Substitutions in an antibody Fv against a Providencia glyoxalase superfamily protein

The target is a Providencia protein of the glyoxalase/bleomycin resistance protein/dioxygenase superfamily. The site spans two helical segments and an adjoining glycine-containing loop.

Target sequence: MKLTSIDHVHVYVDDLNEAVKWYKDILFFTVTPKYKFWFDQGGPLVINNNDVHLSLFKRASQSTGNTIAFGTDKTTLMEFIEHLRINNIQFSIVDHDVSISIYFTDPYENKYEITTYEHFKI

Starting Fv: VH: QVQLQESGPGLVKPSQTLSLTCSFSGFSSEYPQVSYGWIRQPSGKGLEWLAYIDGNGNTEYNPSLKSRLTISKDTSKNQVSLKITSVTAADTAVYFCARLNDNIFFYWGQGTLVTVSS VL: DIQMTQSTSSLSASVGDRVTITCRASQRIKGNLAWYQQKPGKAVKLLIYYSDILQSGVPSRFSGSGSGTDYTLTISSLQQEDFATYFCQQTRSTPLTFGQGTKLEIK

Every structure and binding outcome here comes from computation, not measurement. Numbering is sequential along each chain; antibody residues are marked heavy or light, and unmarked residues are the target's. Initially, the heavy chain covers F39 through G43, while the light chain meets L16, N17, K36 and F39. Each variant is built on, and compared with, the baseline, the best design so far.

We begin with heavy E30->D, heavy F106->H and light Y49->V. The glutamate grazes Q41, the phenylalanine rests against F39 and D40, and the tyrosine also touches F39. The combination is predicted to impair binding severely, leaving no reliable pose. A more polar ring and a shorter side chain may together weaken the packing around F39.

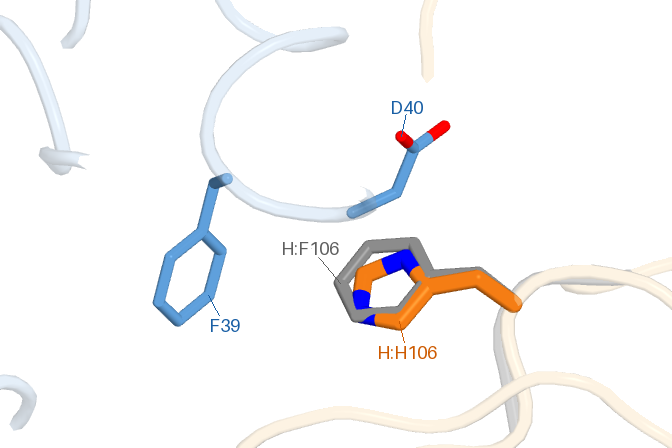
Heavy F106->H is overlaid on the baseline pose near F39 and D40, with the old side chain gray, the new one orange and target residues blue. Only one of the repeated predictions is pictured each time, with dashes for its possible hydrogen bonds; the text follows the consensus of the predictions, so the two can differ.

Next come heavy Y31->L and light Y50->L. The heavy tyrosine lies along Q41, G42 and G43, sharing a backbone hydrogen bond with Q41; the light one covers L16, N17 and F39. This pair is predicted to be very harmful, and the Fv cannot be placed with confidence. Branched leucine probably cannot reproduce a flat ring's packing at one or both positions.

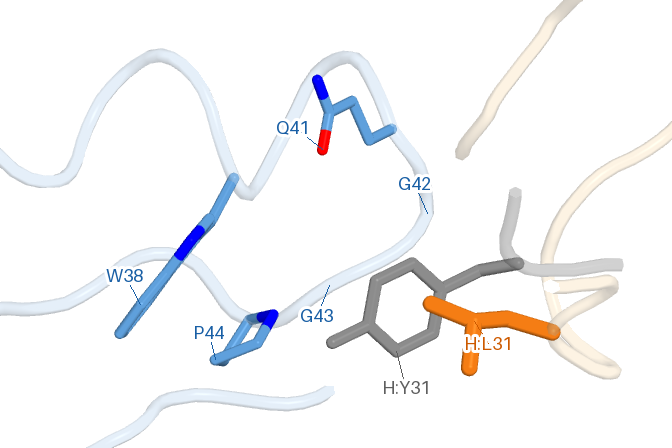
Heavy Y31->L is shown with W38 and Q41 through P44.

Heavy Q33->Y and light S56->L alter residues that only brush the target, the first at G42, the second at P33 and K36. They are predicted to be harmless but bring no gain, so the baseline stands. The leucine packs against K36 and F37, while the tyrosine finds no stable partner. Heavy R99 and heavy N101 add contacts, but heavy Y31 loses its backbone bond, so gains and losses may cancel.

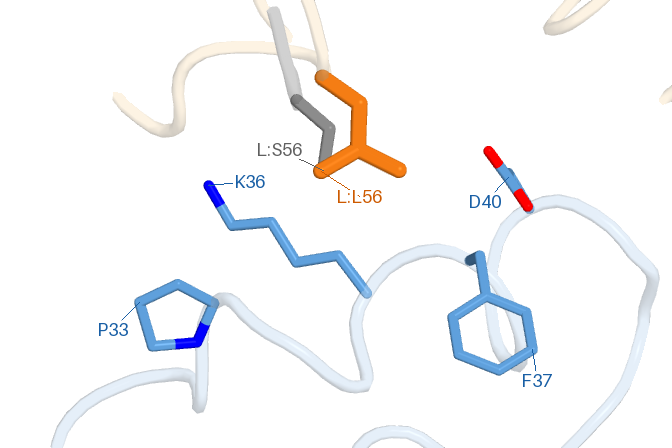
Light S56->L appears with P33, K36, F37 and D40.

Heavy S29->T changes a residue just touching Q41, and accompanies heavy F106->E, which replaces the ring on F39 and D40. Predicted binding is greatly impaired, with no trustworthy pose. Repulsion between the new carboxylate and D40 is a plausible cause.

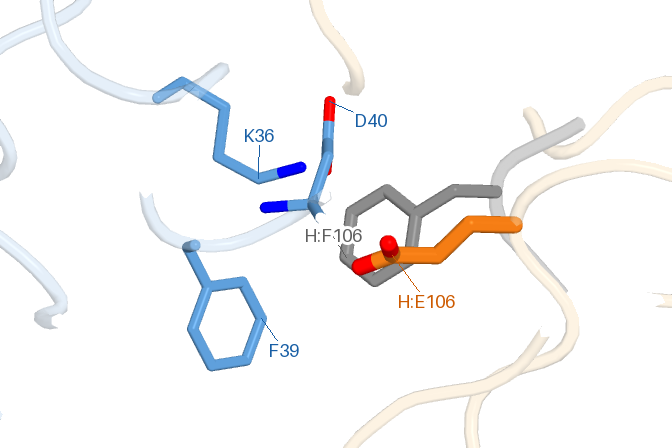
Heavy F106->E is drawn with K36, F39 and D40.

Another variant pairs heavy V34->A, at a valine resting on Q41, with heavy F106->P, at that same ring. It is predicted to improve binding and becomes the baseline. Alanine scarcely reaches Q41, and proline keeps only the D40 contact. Heavy F27 and heavy R99 now pack against Q41, the arginine also bonding to its backbone. Heavy Y31 and heavy Y107 lose their hydrogen bonds to Q41 and D40, respectively, and light Y49 leaves F39. The smaller side chains may let the heavy loops settle differently around Q41, though neither substitution can be credited alone.

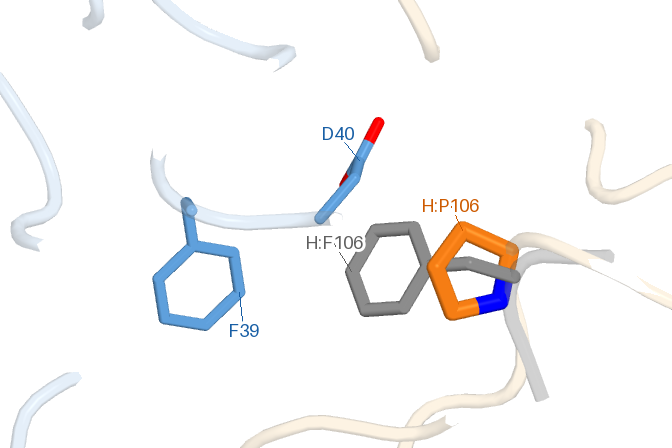
Heavy F106->P is shown beside F39 and D40.

On this baseline, heavy D102->N comes with light N32->I. The aspartate skims L16, F39 and K58, and the asparagine hydrogen-bonds to N17. The variant is predicted to be strongly harmful and yields no dependable complex. Isoleucine cannot make that side-chain bond, which may be the problem, although removing the heavy chain's charge could also matter.

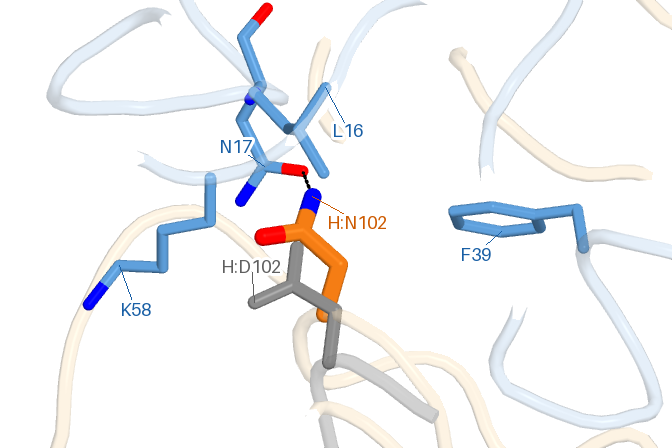
Heavy D102->N appears with L16, N17, F39 and K58.

Heavy S28->M, heavy N101->M and light N32->L all replace hydrogen-bonding residues. The serine's backbone bonds to Q41; the heavy asparagine bonds to the F39 backbone and lies against F39 and G42; the light asparagine bonds to N17. Binding is predicted to suffer badly, and the pose is uncertain. Both amides give way to hydrophobic groups, probably leaving their polar partners unsatisfied.

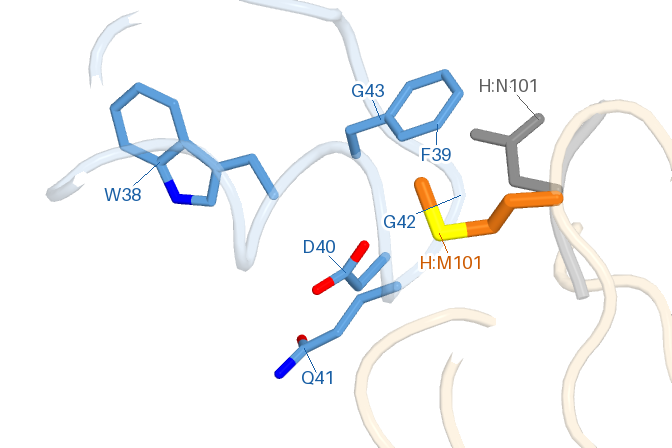
Heavy N101->M is overlaid on the baseline pose with W38 through G43.

Light Y49->K, light Y50->Q and light D52->Y are tried together. The first tyrosine now rests on K36, the second covers L16 and N17 with a backbone bond to K21, and the aspartate forms a salt bridge with K21. The set is predicted to impair binding sharply, and no convincing arrangement emerges. Likely costs include a positive charge beside K36, lost ring packing and the broken salt bridge.

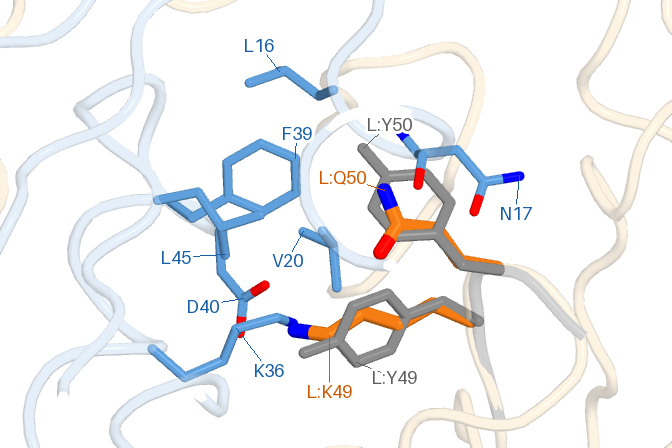
Light Y50->Q and light Y49->K are overlaid on the baseline pose with L16, N17, K36 and F39.

Heavy N101->L with light Y50->A changes the amide at the F39 backbone and the ring over L16 and N17. The predicted harm is large. Without a reliable pose, I can only infer that leucine forfeits the hydrogen bond and alanine leaves a gap.

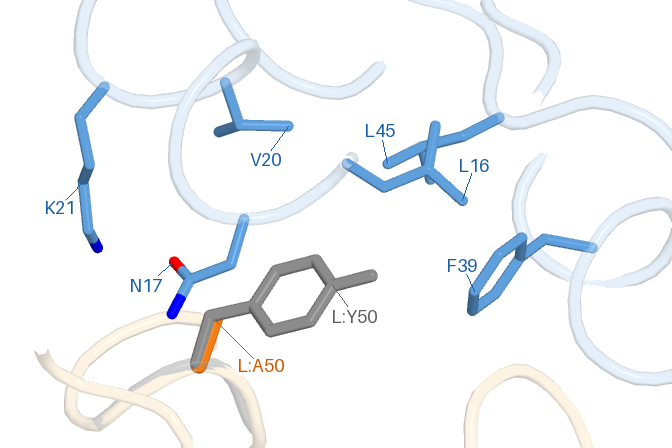
Light Y50->A is overlaid on the baseline pose with L16, N17, V20 and K21.

The same positions, with the same contacts, then take heavy N101->H and light Y50->I. This too is predicted to be very harmful, with no settled placement. Histidine can hydrogen-bond and isoleucine supplies bulk, so the particular shape of at least one original residue probably matters.

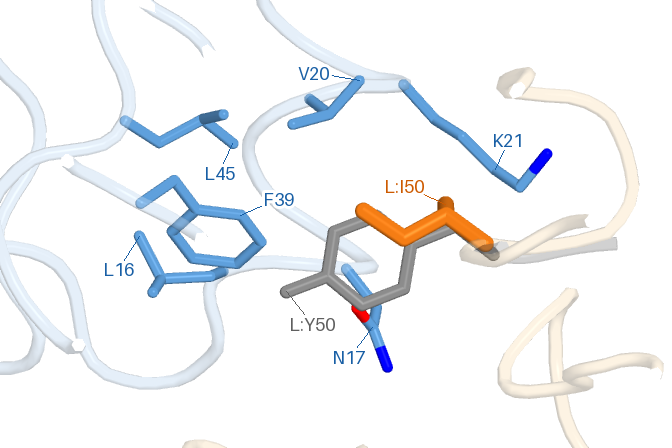
Light Y50->I is drawn with L16, N17, V20 and K21.

Now consider heavy Y31->F, heavy Y36->D and light N32->D. Heavy Y31 lies over Q41 through G43, heavy Y36 has no consistent target contact, and light N32 bonds to N17. Together they are predicted to be helpful, and all three enter the baseline. Phenylalanine keeps the loop contacts and extends to W38 and P44. Light D32 retains the N17 bond despite the nearby negative charge of D15, which gains a salt bridge with light R92. Heavy D102 settles against L16, while hydrogen bonds from heavy R99 to Q41 and light K30 to N17 disappear. Broader packing may contribute; heavy D36 still lacks a stable contact, leaving its role unexplained.

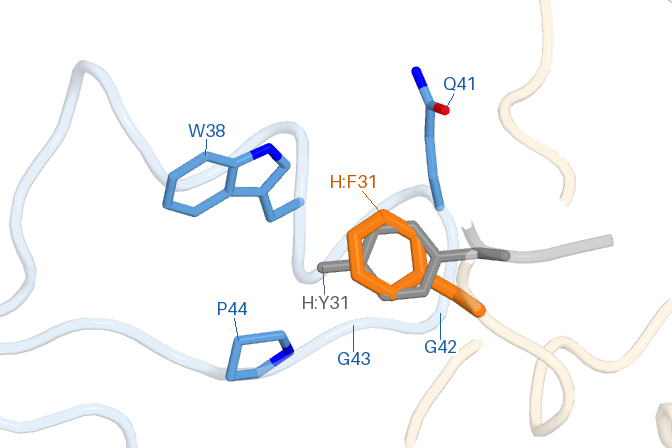
Heavy Y31->F is shown with W38 and Q41 through P44.

Heavy S35->A and heavy Y107->N replace a serine without lasting target contact and a tyrosine leaning on D40 and Q41. The pair is predicted to improve binding, and both are carried forward. Asparagine hydrogen-bonds to the D40 backbone, and heavy R99 regains the Q41 backbone, although the light R92 salt bridge goes. These backbone bonds may explain the gain, but the alanine, also without steady contact, could act indirectly.

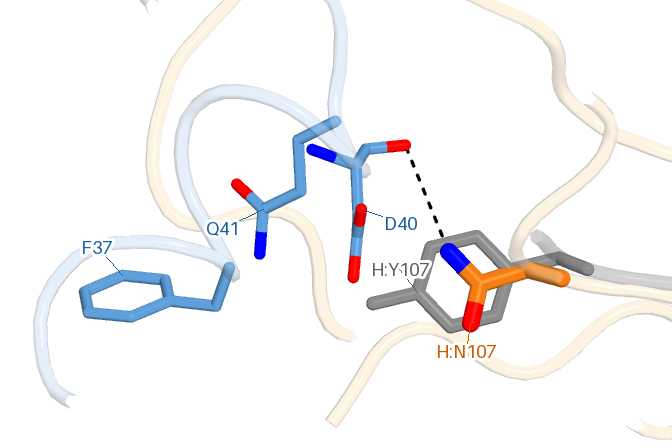
Heavy Y107->N appears with F37, D40 and Q41.

The next variant carries heavy A34->Q, heavy N101->Y and light K30->S. The alanine grazes Q41 and G42, the lysine grazes N17, and the asparagine now bonds to the backbones of both F39 and G43. A severe loss of binding is predicted, with no credible pose. Tyrosine probably cannot reproduce the amide's bonds, and glutamine may crowd the same loop.

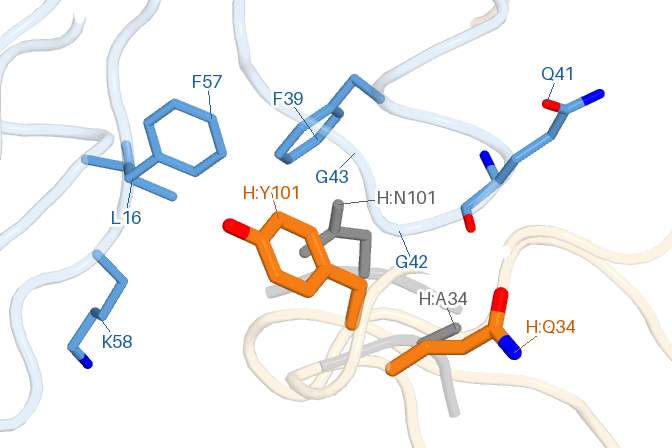
Heavy N101->Y and heavy A34->Q are drawn with F39, Q41, G42 and G43.

Heavy P106->D and light Y49->H change the residues resting on D40 and K36, respectively. They are predicted to impair binding greatly, and the complex is poorly defined. As with glutamate earlier, an acid here may repel D40, while histidine may cover K36 less well.

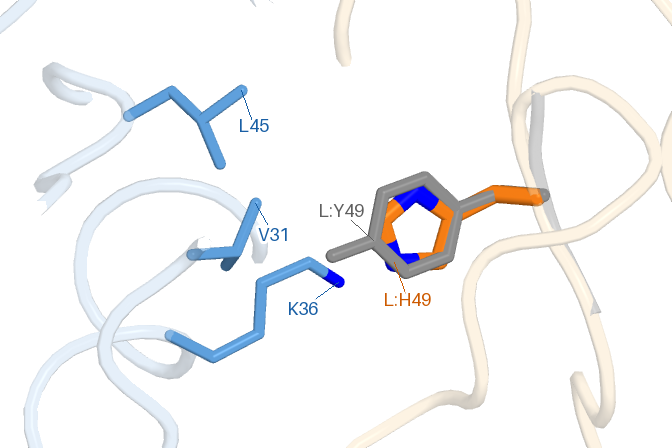
Light Y49->H is overlaid on the baseline pose with V31, K36 and L45.

Heavy R99->H, heavy N101->W and light S56->M each replace a partner of the target backbone: arginine at Q41, asparagine at F39 and G43, and serine at P33. This variant is predicted to be highly harmful and gives no reliable structure. The replacements probably lack the reach or geometry for those hydrogen bonds.

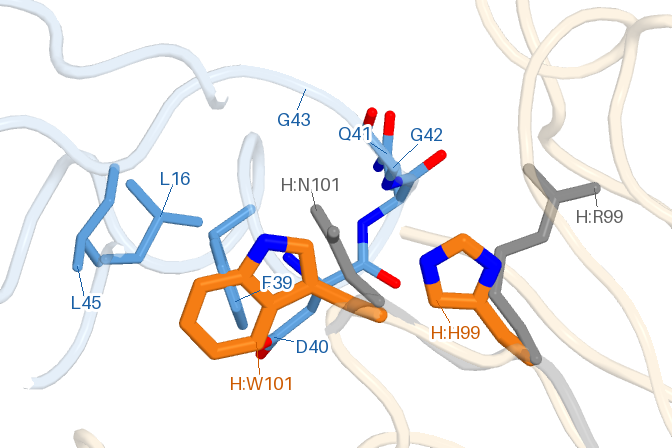
Heavy N101->W and heavy R99->H are overlaid on the baseline pose with F39 through G43.

The best design combines heavy Y31->F, heavy V34->A, heavy S35->A, heavy Y36->D, heavy F106->P, heavy Y107->N and light N32->D. It is predicted to bind far better than the starting Fv, with a confidently modelled interface.

Final Fv: VH: QVQLQESGPGLVKPSQTLSLTCSFSGFSSEFPQAADGWIRQPSGKGLEWLAYIDGNGNTEYNPSLKSRLTISKDTSKNQVSLKITSVTAADTAVYFCARLNDNIFPNWGQGTLVTVSS VL: DIQMTQSTSSLSASVGDRVTITCRASQRIKGDLAWYQQKPGKAVKLLIYYSDILQSGVPSRFSGSGSGTDYTLTISSLQQEDFATYFCQQTRSTPLTFGQGTKLEIK

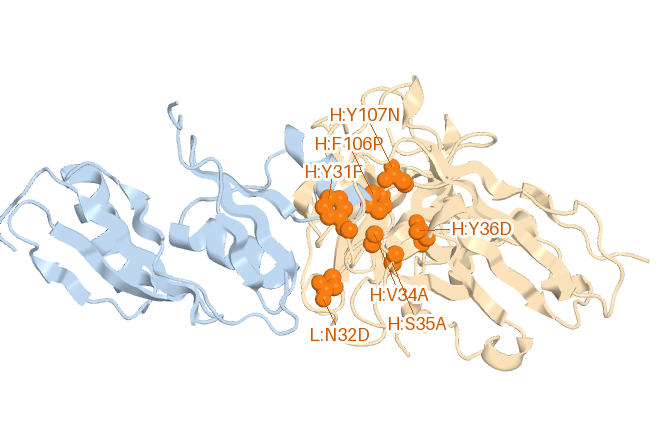
The final complex shows the target in pale blue and the Fv in pale orange, with side chains that differ from the start as orange spheres.

For this target, the predictions favor hydrogen bonds to the backbone between F39 and G43, supplied by the long heavy R99 and the compact amides of heavy N101 and heavy N107. Around these they favor aromatic packing: heavy F31 over the glycine loop, light Y50 on L16 and N17, and light Y49 on K36. Small residues appear to suit heavy 34 and heavy 106, and light 32 appears to want a short polar partner for N17. The predictions disfavor bulky or hydrophobic replacements at heavy 101, an acid at heavy 106, aliphatic residues at light 32, and replacing either light-chain tyrosine. Because every variant combines substitutions, each of these preferences remains an inference.